Engineer: The target is a Flavobacteriaceae membrane protein related to metalloendopeptidases, possibly one domain of it.

Target sequence: MQKKYYNAQKFGENEHLGDDWNGVGGGNTDLGDPIYSIANGYVSNAENVYGGWGGNVIRIVHYIDNENQIESLYAHCDEIIIKKGDYIEKGQKIGTIGNNNGQYLAHLHLELRSQVGLPIGGGYSFDTEGYLDPTEYIKNHRN

Starting binder: SLRDLESIARIEEFKKRVDKIVDGFMKNPSEKVAEAAEKLLAEIKKSAREEPNEYLAQEFFWTFDRLHSYHAFWEFQNQ

Predicted structure:
């Protein structure tokens, strides 16, 4: 990835369940930037989640190998351009970065979950069971 | 419950303090503003960790999240 984004809060920092990718320009300069799927998979959910995260959340199930499954979650999207059941290729655009109508600075909240179908959550928890460090996982699976 | 009402009031007080510091970051970012943010972030996180009502704990964390994003950008800019 071009170094125009930085990880503003990593998995495990302050009970954070994922990575927050922010544009290096600050403010809302990354609002509307494209979001790409991290791997091949099927969209398990793609809808507006009210009552916390606000904005749109995309969830994609990935079949890694030997029937291992993970689920990626892309929160705070401005637009969703895919729907439940769609097959998605790695690097395919799936939506755009949002800021929940200005409630916070634009960023991508990315989670990786080792258990498919967990409750949507709210981005923070004391218990990381069922969650993976996205940066570490992607580095270890660059093949 | 009375405990829940106290937590809600504390969340609202934190939100007001966050608004003030965020305004500082937007108008006149400085080491003073960043230091105030660090102290408030610690207070909010402590409240989130001690809150037994899971829905209110999440509200503390979301209040934390908003302030943290501004502080993290300031740190990125000043490294």
């Amino acid at each position: 990835m071009q170094k125009k984004y930085y990880n503003a809060q990593k998995f495990g920092e302050n009970e954070h369940l994922g990575d927050d990718w922010n544009g290096v320009g600050g403010g809302n300069t990354d609002l509307g930037d494209p979001i790409y799927s991290i791997a091949n998979g099927y969209v398990s959910n793609a809808e507006n989640v009210y009552g916390g995260w606000g904005g749109n959340v995309i969830r994609i199930v990935h079949y890694i190998d030997n029937e291992n499954q993970i689920e990626s979650l892309y929160a705070h999207c401005d637009e969703i351009i895919i729907k439940k059941g769609d097959y998605i290729e790695k690097g395919q655009k799936i939506g755009t970065i949002g800021n929940n109508n200005g409630q916070y600075l634009a960023h991508l909240h990315l989670e990786l979950r080792s258990q498919v179908g967990l409750p949507i959550g709210g981005g923070y928890s004391f218990d990381t069971e069922g969650y993976l460090d996205p940066t570490e996982y992607i580095k270890n699976h660059r093949n | 419950s009375l405990r829940d009402l106290e937590s809600i009031a504390r969340i609202e007080e934190f939100k007001k303090r966050v608004d003030k510091i965020v305004d500082g970051f937007m108008k006149n970012p400085s080491e003073k503003v960043a230091e105030a943010a660090e102290k408030l972030l610690a207070e909010i996180k402590k409240s989130a960790r001690e809150e037994p009502n899971e829905y209110l704990a999440q509200e503390f964390f979301w209040t934390f999240d908003r302030l943290h994003s501004y502080h993290a950008f300031w740190e990125f800019q000043n490294q």

Analyst: All structures and binding outcomes here are computed predictions, not measurements.

Engineer: What does swapping the binder's Phe61 to Leu, in helix 3, do?

Analyst: Computed binding goes down sharply. Phe61 lies against the target's Glu15, Tyr124 and Phe126, while the smaller leucine keeps only Tyr124. Binder Arg66 gains a hydrogen bond to the target's Gln103 backbone, apparently without compensating.

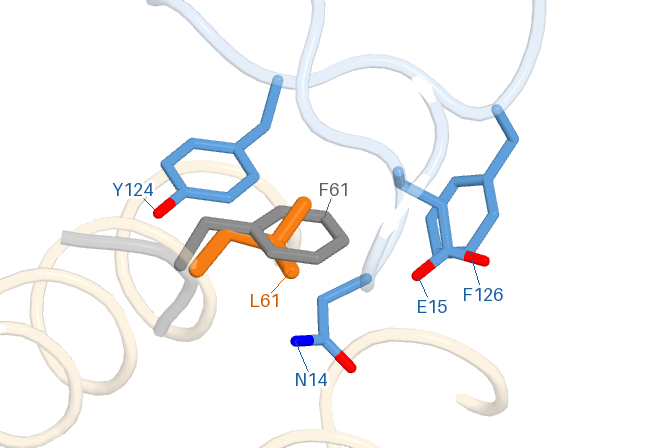
Phe61 to Leu, with the old side chain gray, the new one orange, and target residues, including Glu15, Tyr124 and Phe126, blue. In every panel, a dashed line is a polar contact in that particular model; the text goes by what most predictions agree on, which may be fewer bonds.

Engineer: And Ser69 to Asn, in the same helix?

Analyst: This mutant scores above the start and becomes the incumbent. Serine only grazes the target's Leu105, whereas the longer amide reaches its His107 with a hydrogen bond, a plausible source of the gain. Binder Arg66 also bonds to the target's Gln103 backbone.

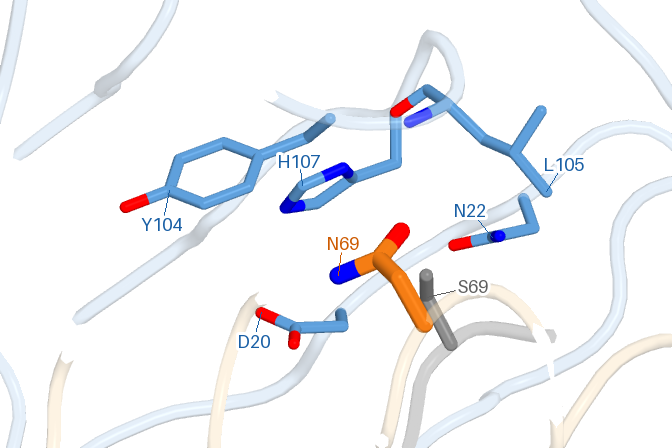
Ser69 to Asn, near target Leu105 and His107.

Engineer: What about Ala48 to Ser in helix 2, with Phe73 to Met and Phe76 to Leu in helix 3?

Analyst: Together they underperform badly in silico. Position 48 loses a faint contact with the target's Phe126. Met73 keeps target Gly26 but trades Tyr6 and Gly25 for Leu105, and Leu76 still meets target Tyr6 and Val24. No single swap can be blamed.

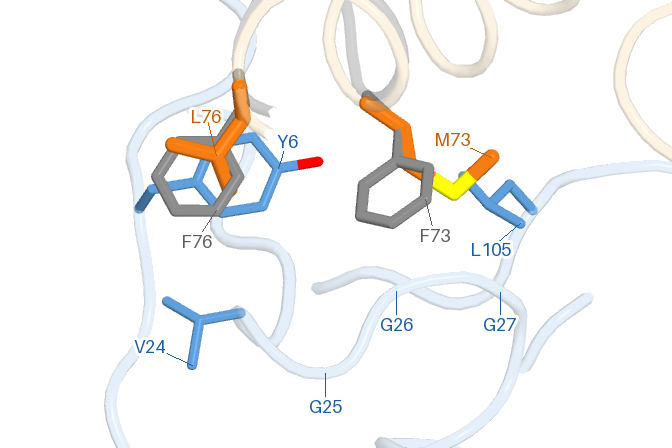
Phe73 to Met and Phe76 to Leu, with target Tyr6, Val24, Gly26 and Leu105.

Engineer: How does Ala72 to Thr fare, in helix 3?

Analyst: It scores far below the incumbent. Both residues touch the target's Ala8, so the contacts don't explain it. Threonine's branched side chain may suit the helix or the available space poorly.

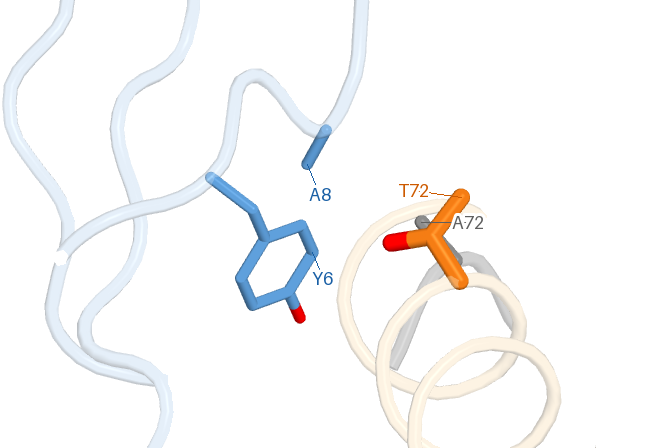
Ala72 to Thr, beside target Tyr6 and Ala8.

Engineer: And Asp65 to Pro, within helix 3?

Analyst: That is expected to reduce affinity. Aspartate sits near a like charge, the target's Asp20, but hydrogen-bonds to its Tyr124. Proline touches target Tyr104 and Tyr124 without that bond and may strain the helix. Binder Asn69 gains a bond to the target backbone, while Arg66 loses one.

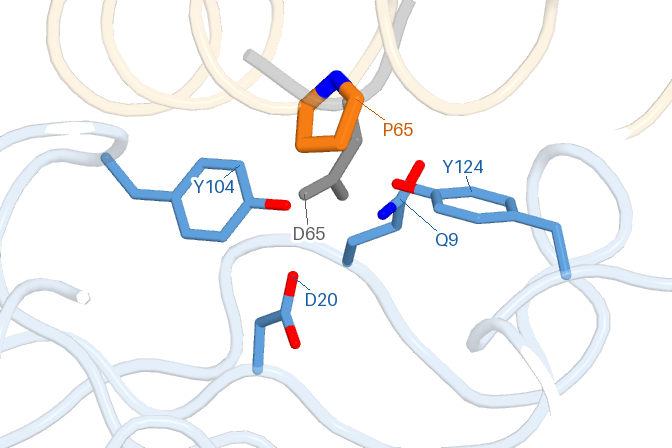
Asp65 to Pro, with target Asp20, Tyr104 and Tyr124.

Engineer: What about Asp65 to Tyr?

Analyst: Computed binding is about unchanged, so Asp65 stays. Tyrosine gives up the hydrogen bond to target Tyr124 but rests against it, Gln9 and His16, and bonds to the target's Asn14 backbone. Neighboring contacts shift too, and gains and losses seem to cancel.

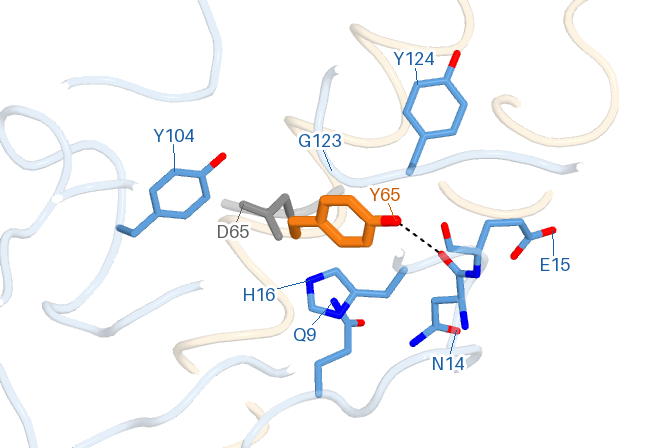
Asp65 to Tyr, among target Gln9, Asn14, His16 and Tyr124.

Engineer: Next door, Phe64 to Asn?

Analyst: The mutant is much less likely to bind, by the model. The ring lies against the target's Asn14 and Tyr124, while the small, polar asparagine holds no lasting contact. Binder Trp62 picks up Tyr124, but that apparently cannot replace the lost packing.

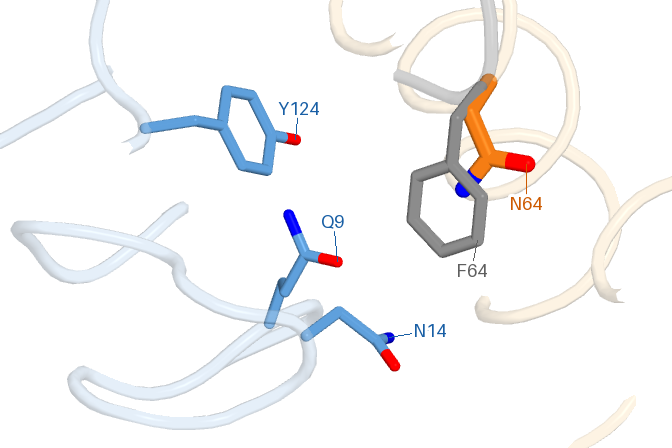
Phe64 to Asn, facing target Asn14 and Tyr124.

Engineer: Suppose helix 3 takes Ala57 to Arg, Phe61 to Ile and Phe73 to Val together?

Analyst: Computed binding goes up, and all three carry forward. Position 57 has no stable target contact either way, and Ile61 keeps only target Tyr124. Val73 retains target Gly26 and exchanges Tyr6 and Gly25 for Leu105. Binder Asp65 and Asn69 now engage the target's Tyr104, while binder Gln58, Phe64 and Ala72 lose some packing. The helix may settle differently, but no swap can be credited alone.

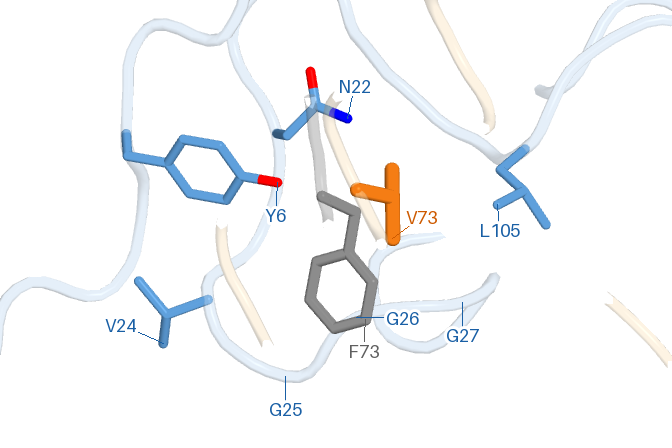
Phe73 to Val, with target Tyr6, Gly25, Gly26 and Leu105.

Engineer: What happens with His68 to Asp, in that helix?

Analyst: It scores far below the new incumbent. Histidine touches and hydrogen-bonds to the target's Gln9, which a shorter, negative side chain may fail to do. The mutant cannot be placed reliably, so its contacts are unknown.

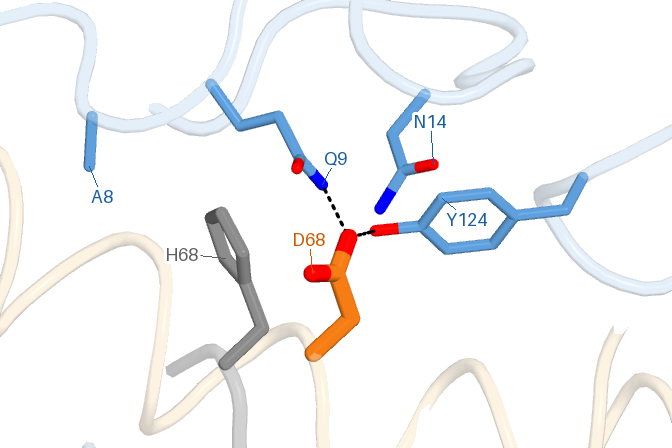
His68 to Asp, near target Gln9.

Engineer: And Asp65 to Ile?

Analyst: Computed binding falls steeply, leaving no dependable bound structure. Asp65 now hydrogen-bonds to the target's Tyr104 and Tyr124, which isoleucine's side chain cannot do. Alongside proline and tyrosine, this suggests that hydrogen bonding matters more here than charge.

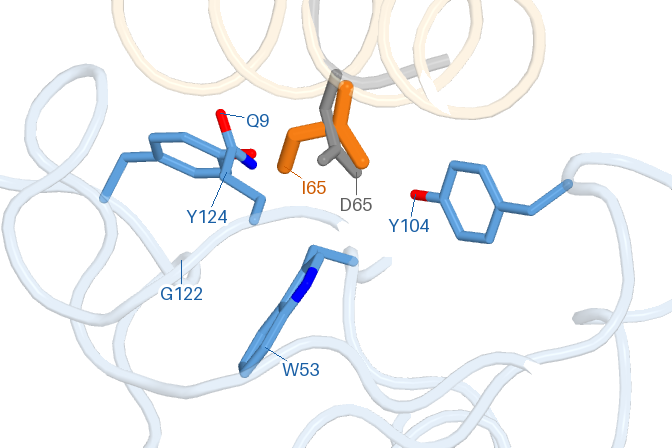
Asp65 to Ile, beside target Tyr104 and Tyr124.

Engineer: How about Gln58 to Asn, Arg66 to Trp and Gln77 to Arg, along helix 3?

Analyst: The combination is expected to reduce affinity greatly. Gln58 only brushes target Gly122, but Arg66 and Gln77 bond to the target backbone at Gln103 and Val24, respectively. Losing those bonds could matter, though the mutant's placement is uncertain and the swaps' effects are inseparable.

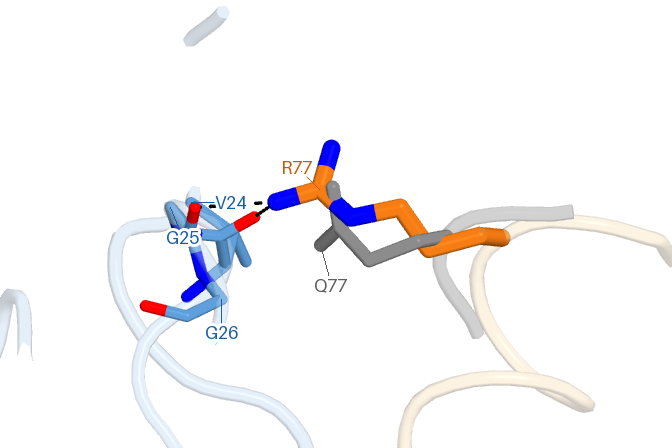
Gln77 to Arg, by target Val24, Gly25 and Gly26.

Engineer: What does Phe76 to Val do?

Analyst: It underperforms heavily in silico. Phenylalanine spans the target's Tyr6 and Val24. Short, branched valine may lack the reach, but there is no trustworthy complex to confirm that.

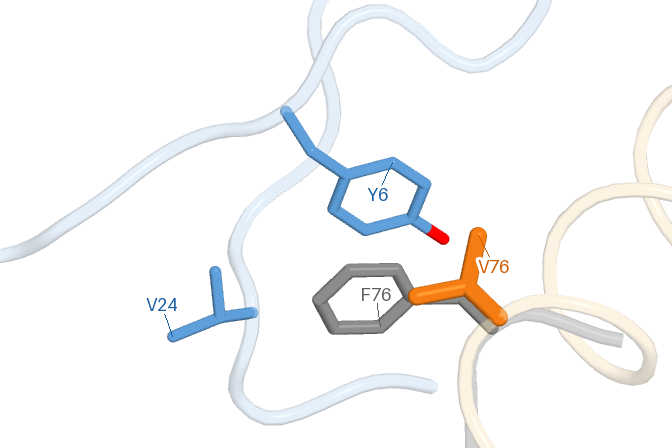
Phe76 to Val, opposite target Tyr6 and Val24.

Engineer: And Phe64 to Leu?

Analyst: By the model, binding becomes far less likely. The incumbent's ring rests on target Asn14, and the mutant has no clear binding position. Since leucine and asparagine both do poorly, the broad ring probably supplies more than hydrophobicity.

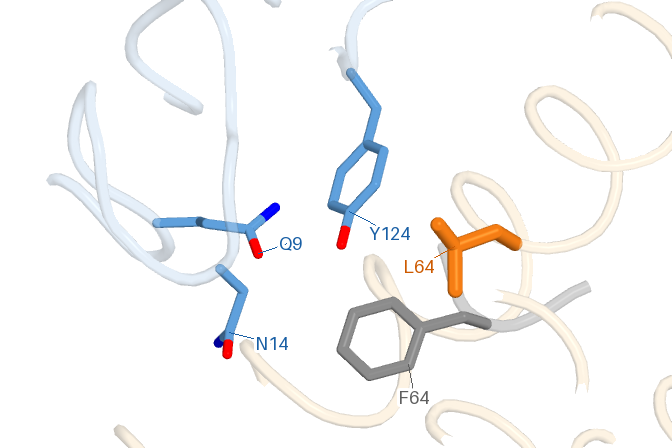
Phe64 to Leu, near target Asn14 and Tyr124.

Engineer: What about Val73 to Asp?

Analyst: It outperforms the incumbent in silico and replaces it. Aspartate keeps valine's contacts with target Gly26 and Leu105 and adds a hydrogen bond to the backbone of target Gly27. Glycine-rich loops leave backbone amides accessible, which likely suits a carboxylate.

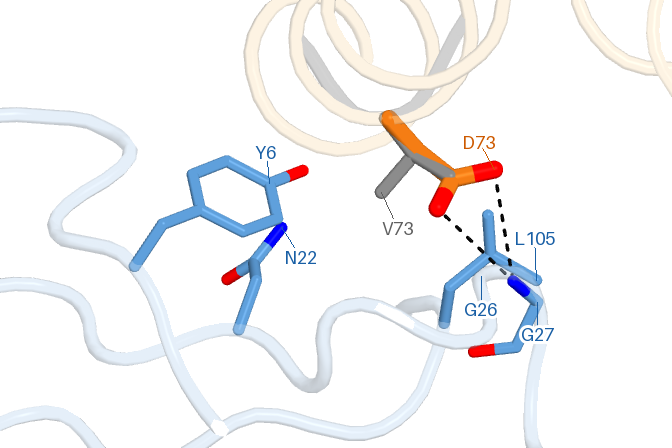
Val73 to Asp, with target Gly26, Gly27 and Leu105.

Engineer: Then Gln58 to Tyr, Phe64 to Ala and Asp73 to Glu?

Analyst: Computed binding drops a long way. Tyr58 meets target Gly121 and Gly122, and Glu73 keeps aspartate's contacts, but Ala64 loses target Asn14 and Tyr124. Binder Arg49's salt bridge to target Glu15 is among other losses. Earlier mutants make position 64 the suspect, though it isn't isolated here.

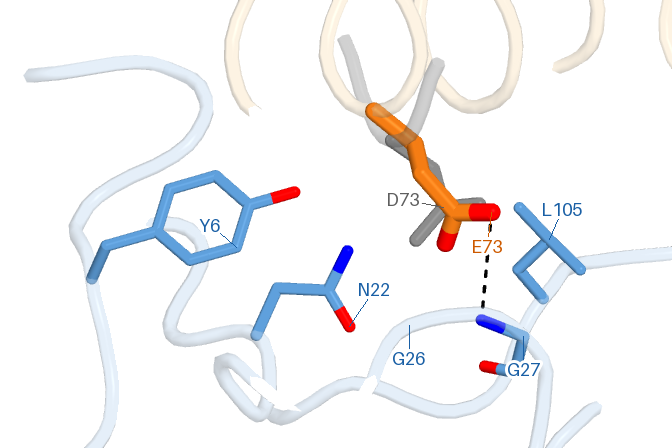
Asp73 to Glu, beside target Gly26, Gly27 and Leu105.

Engineer: And Lys45 to Leu in helix 2, plus Phe76 to Met and Gln77 to Ser?

Analyst: This mutant scores far below the incumbent. Leu45 touches target Asn14 without lysine's hydrogen bond, Met76 keeps target Tyr6 but not Val24, and Ser77 loses glutamine's hold on target Val24 and Gly26. Any of these could contribute.

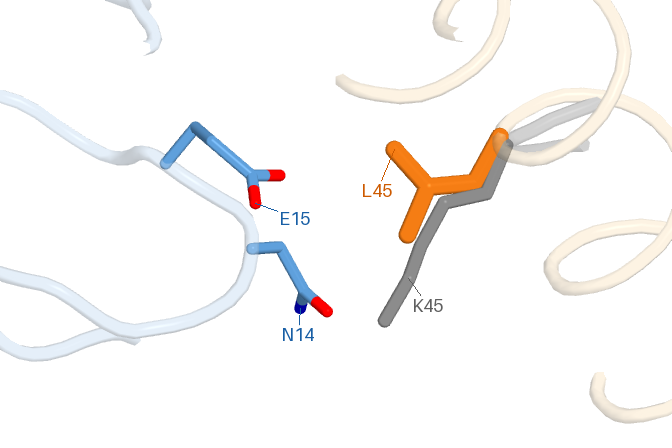
Lys45 to Leu, near target Asn14 and Glu15.

Engineer: How does Phe76 to Lys compare?

Analyst: It scores about level, and Phe76 stays. Lysine retains target Tyr6, perhaps through its long hydrocarbon stem, but loses Val24. New hydrogen bonds from binder Gln58 and Asn69 may offset this and losses at binder Trp62 and Asp65. A ring seems dispensable here.

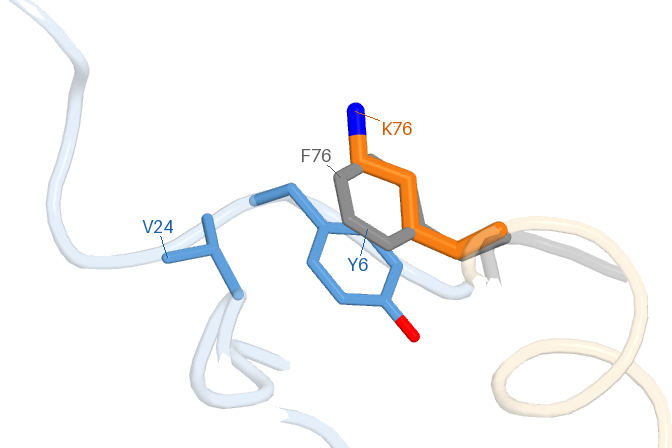
Phe76 to Lys, with target Tyr6 and Val24.

Engineer: What about Ala72 to Gly?

Analyst: It is expected to reduce affinity sharply. Alanine skims the target's Tyr6 and Ala8, and glycine only Tyr6. That hardly explains the drop; glycine's flexibility may destabilize the helix.

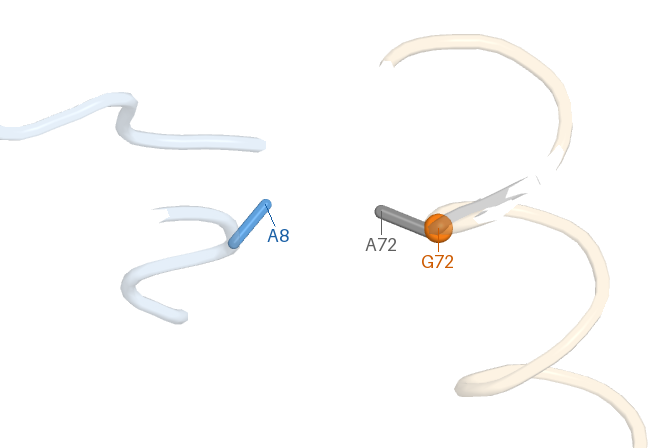
Ala72 to Gly, beside target Ala8.

Engineer: Which design is best overall?

Analyst: The one carrying Ala57 to Arg, Phe61 to Ile, Ser69 to Asn and Phe73 to Asp, by way of Val. It scores far above the start, with a confidently predicted interface.

Final binder: SLRDLESIARIEEFKKRVDKIVDGFMKNPSEKVAEAAEKLLAEIKKSAREEPNEYLRQEFIWTFDRLHNYHADWEFQNQ

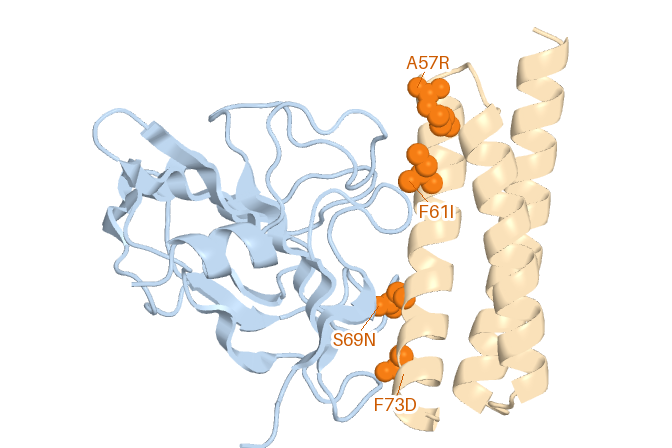
The final complex, with the target pale blue, the binder pale orange and side chains that differ from the start as orange spheres.

Engineer: So what does this target want from a binder?

Analyst: The predictions favor a helix that combines packing with well-placed hydrogen bonds. The clearest gains are binder Asn69 reaching target His107 and binder Asp73 meeting the target's glycine loop. They also favor the binder's Phe64 ring against target Asn14 and Tyr124, its His68 at target Gln9, a hydrogen-bonding side chain at 65, small, helix-friendly alanine at 72, and enough length at 76 to reach target Tyr6. At 61, leucine alone scores poorly, and isoleucine is supported only in combination.

Binder Lys45, Arg49, Arg66 and Gln77 add polar contacts, and Trp62 and Tyr70 add aromatic packing, though none is varied alone. The predictions argue against shrinking Phe64, placing Pro or Ile at 65, or introducing Asp at 68, Thr or Gly at 72, or Val at 76.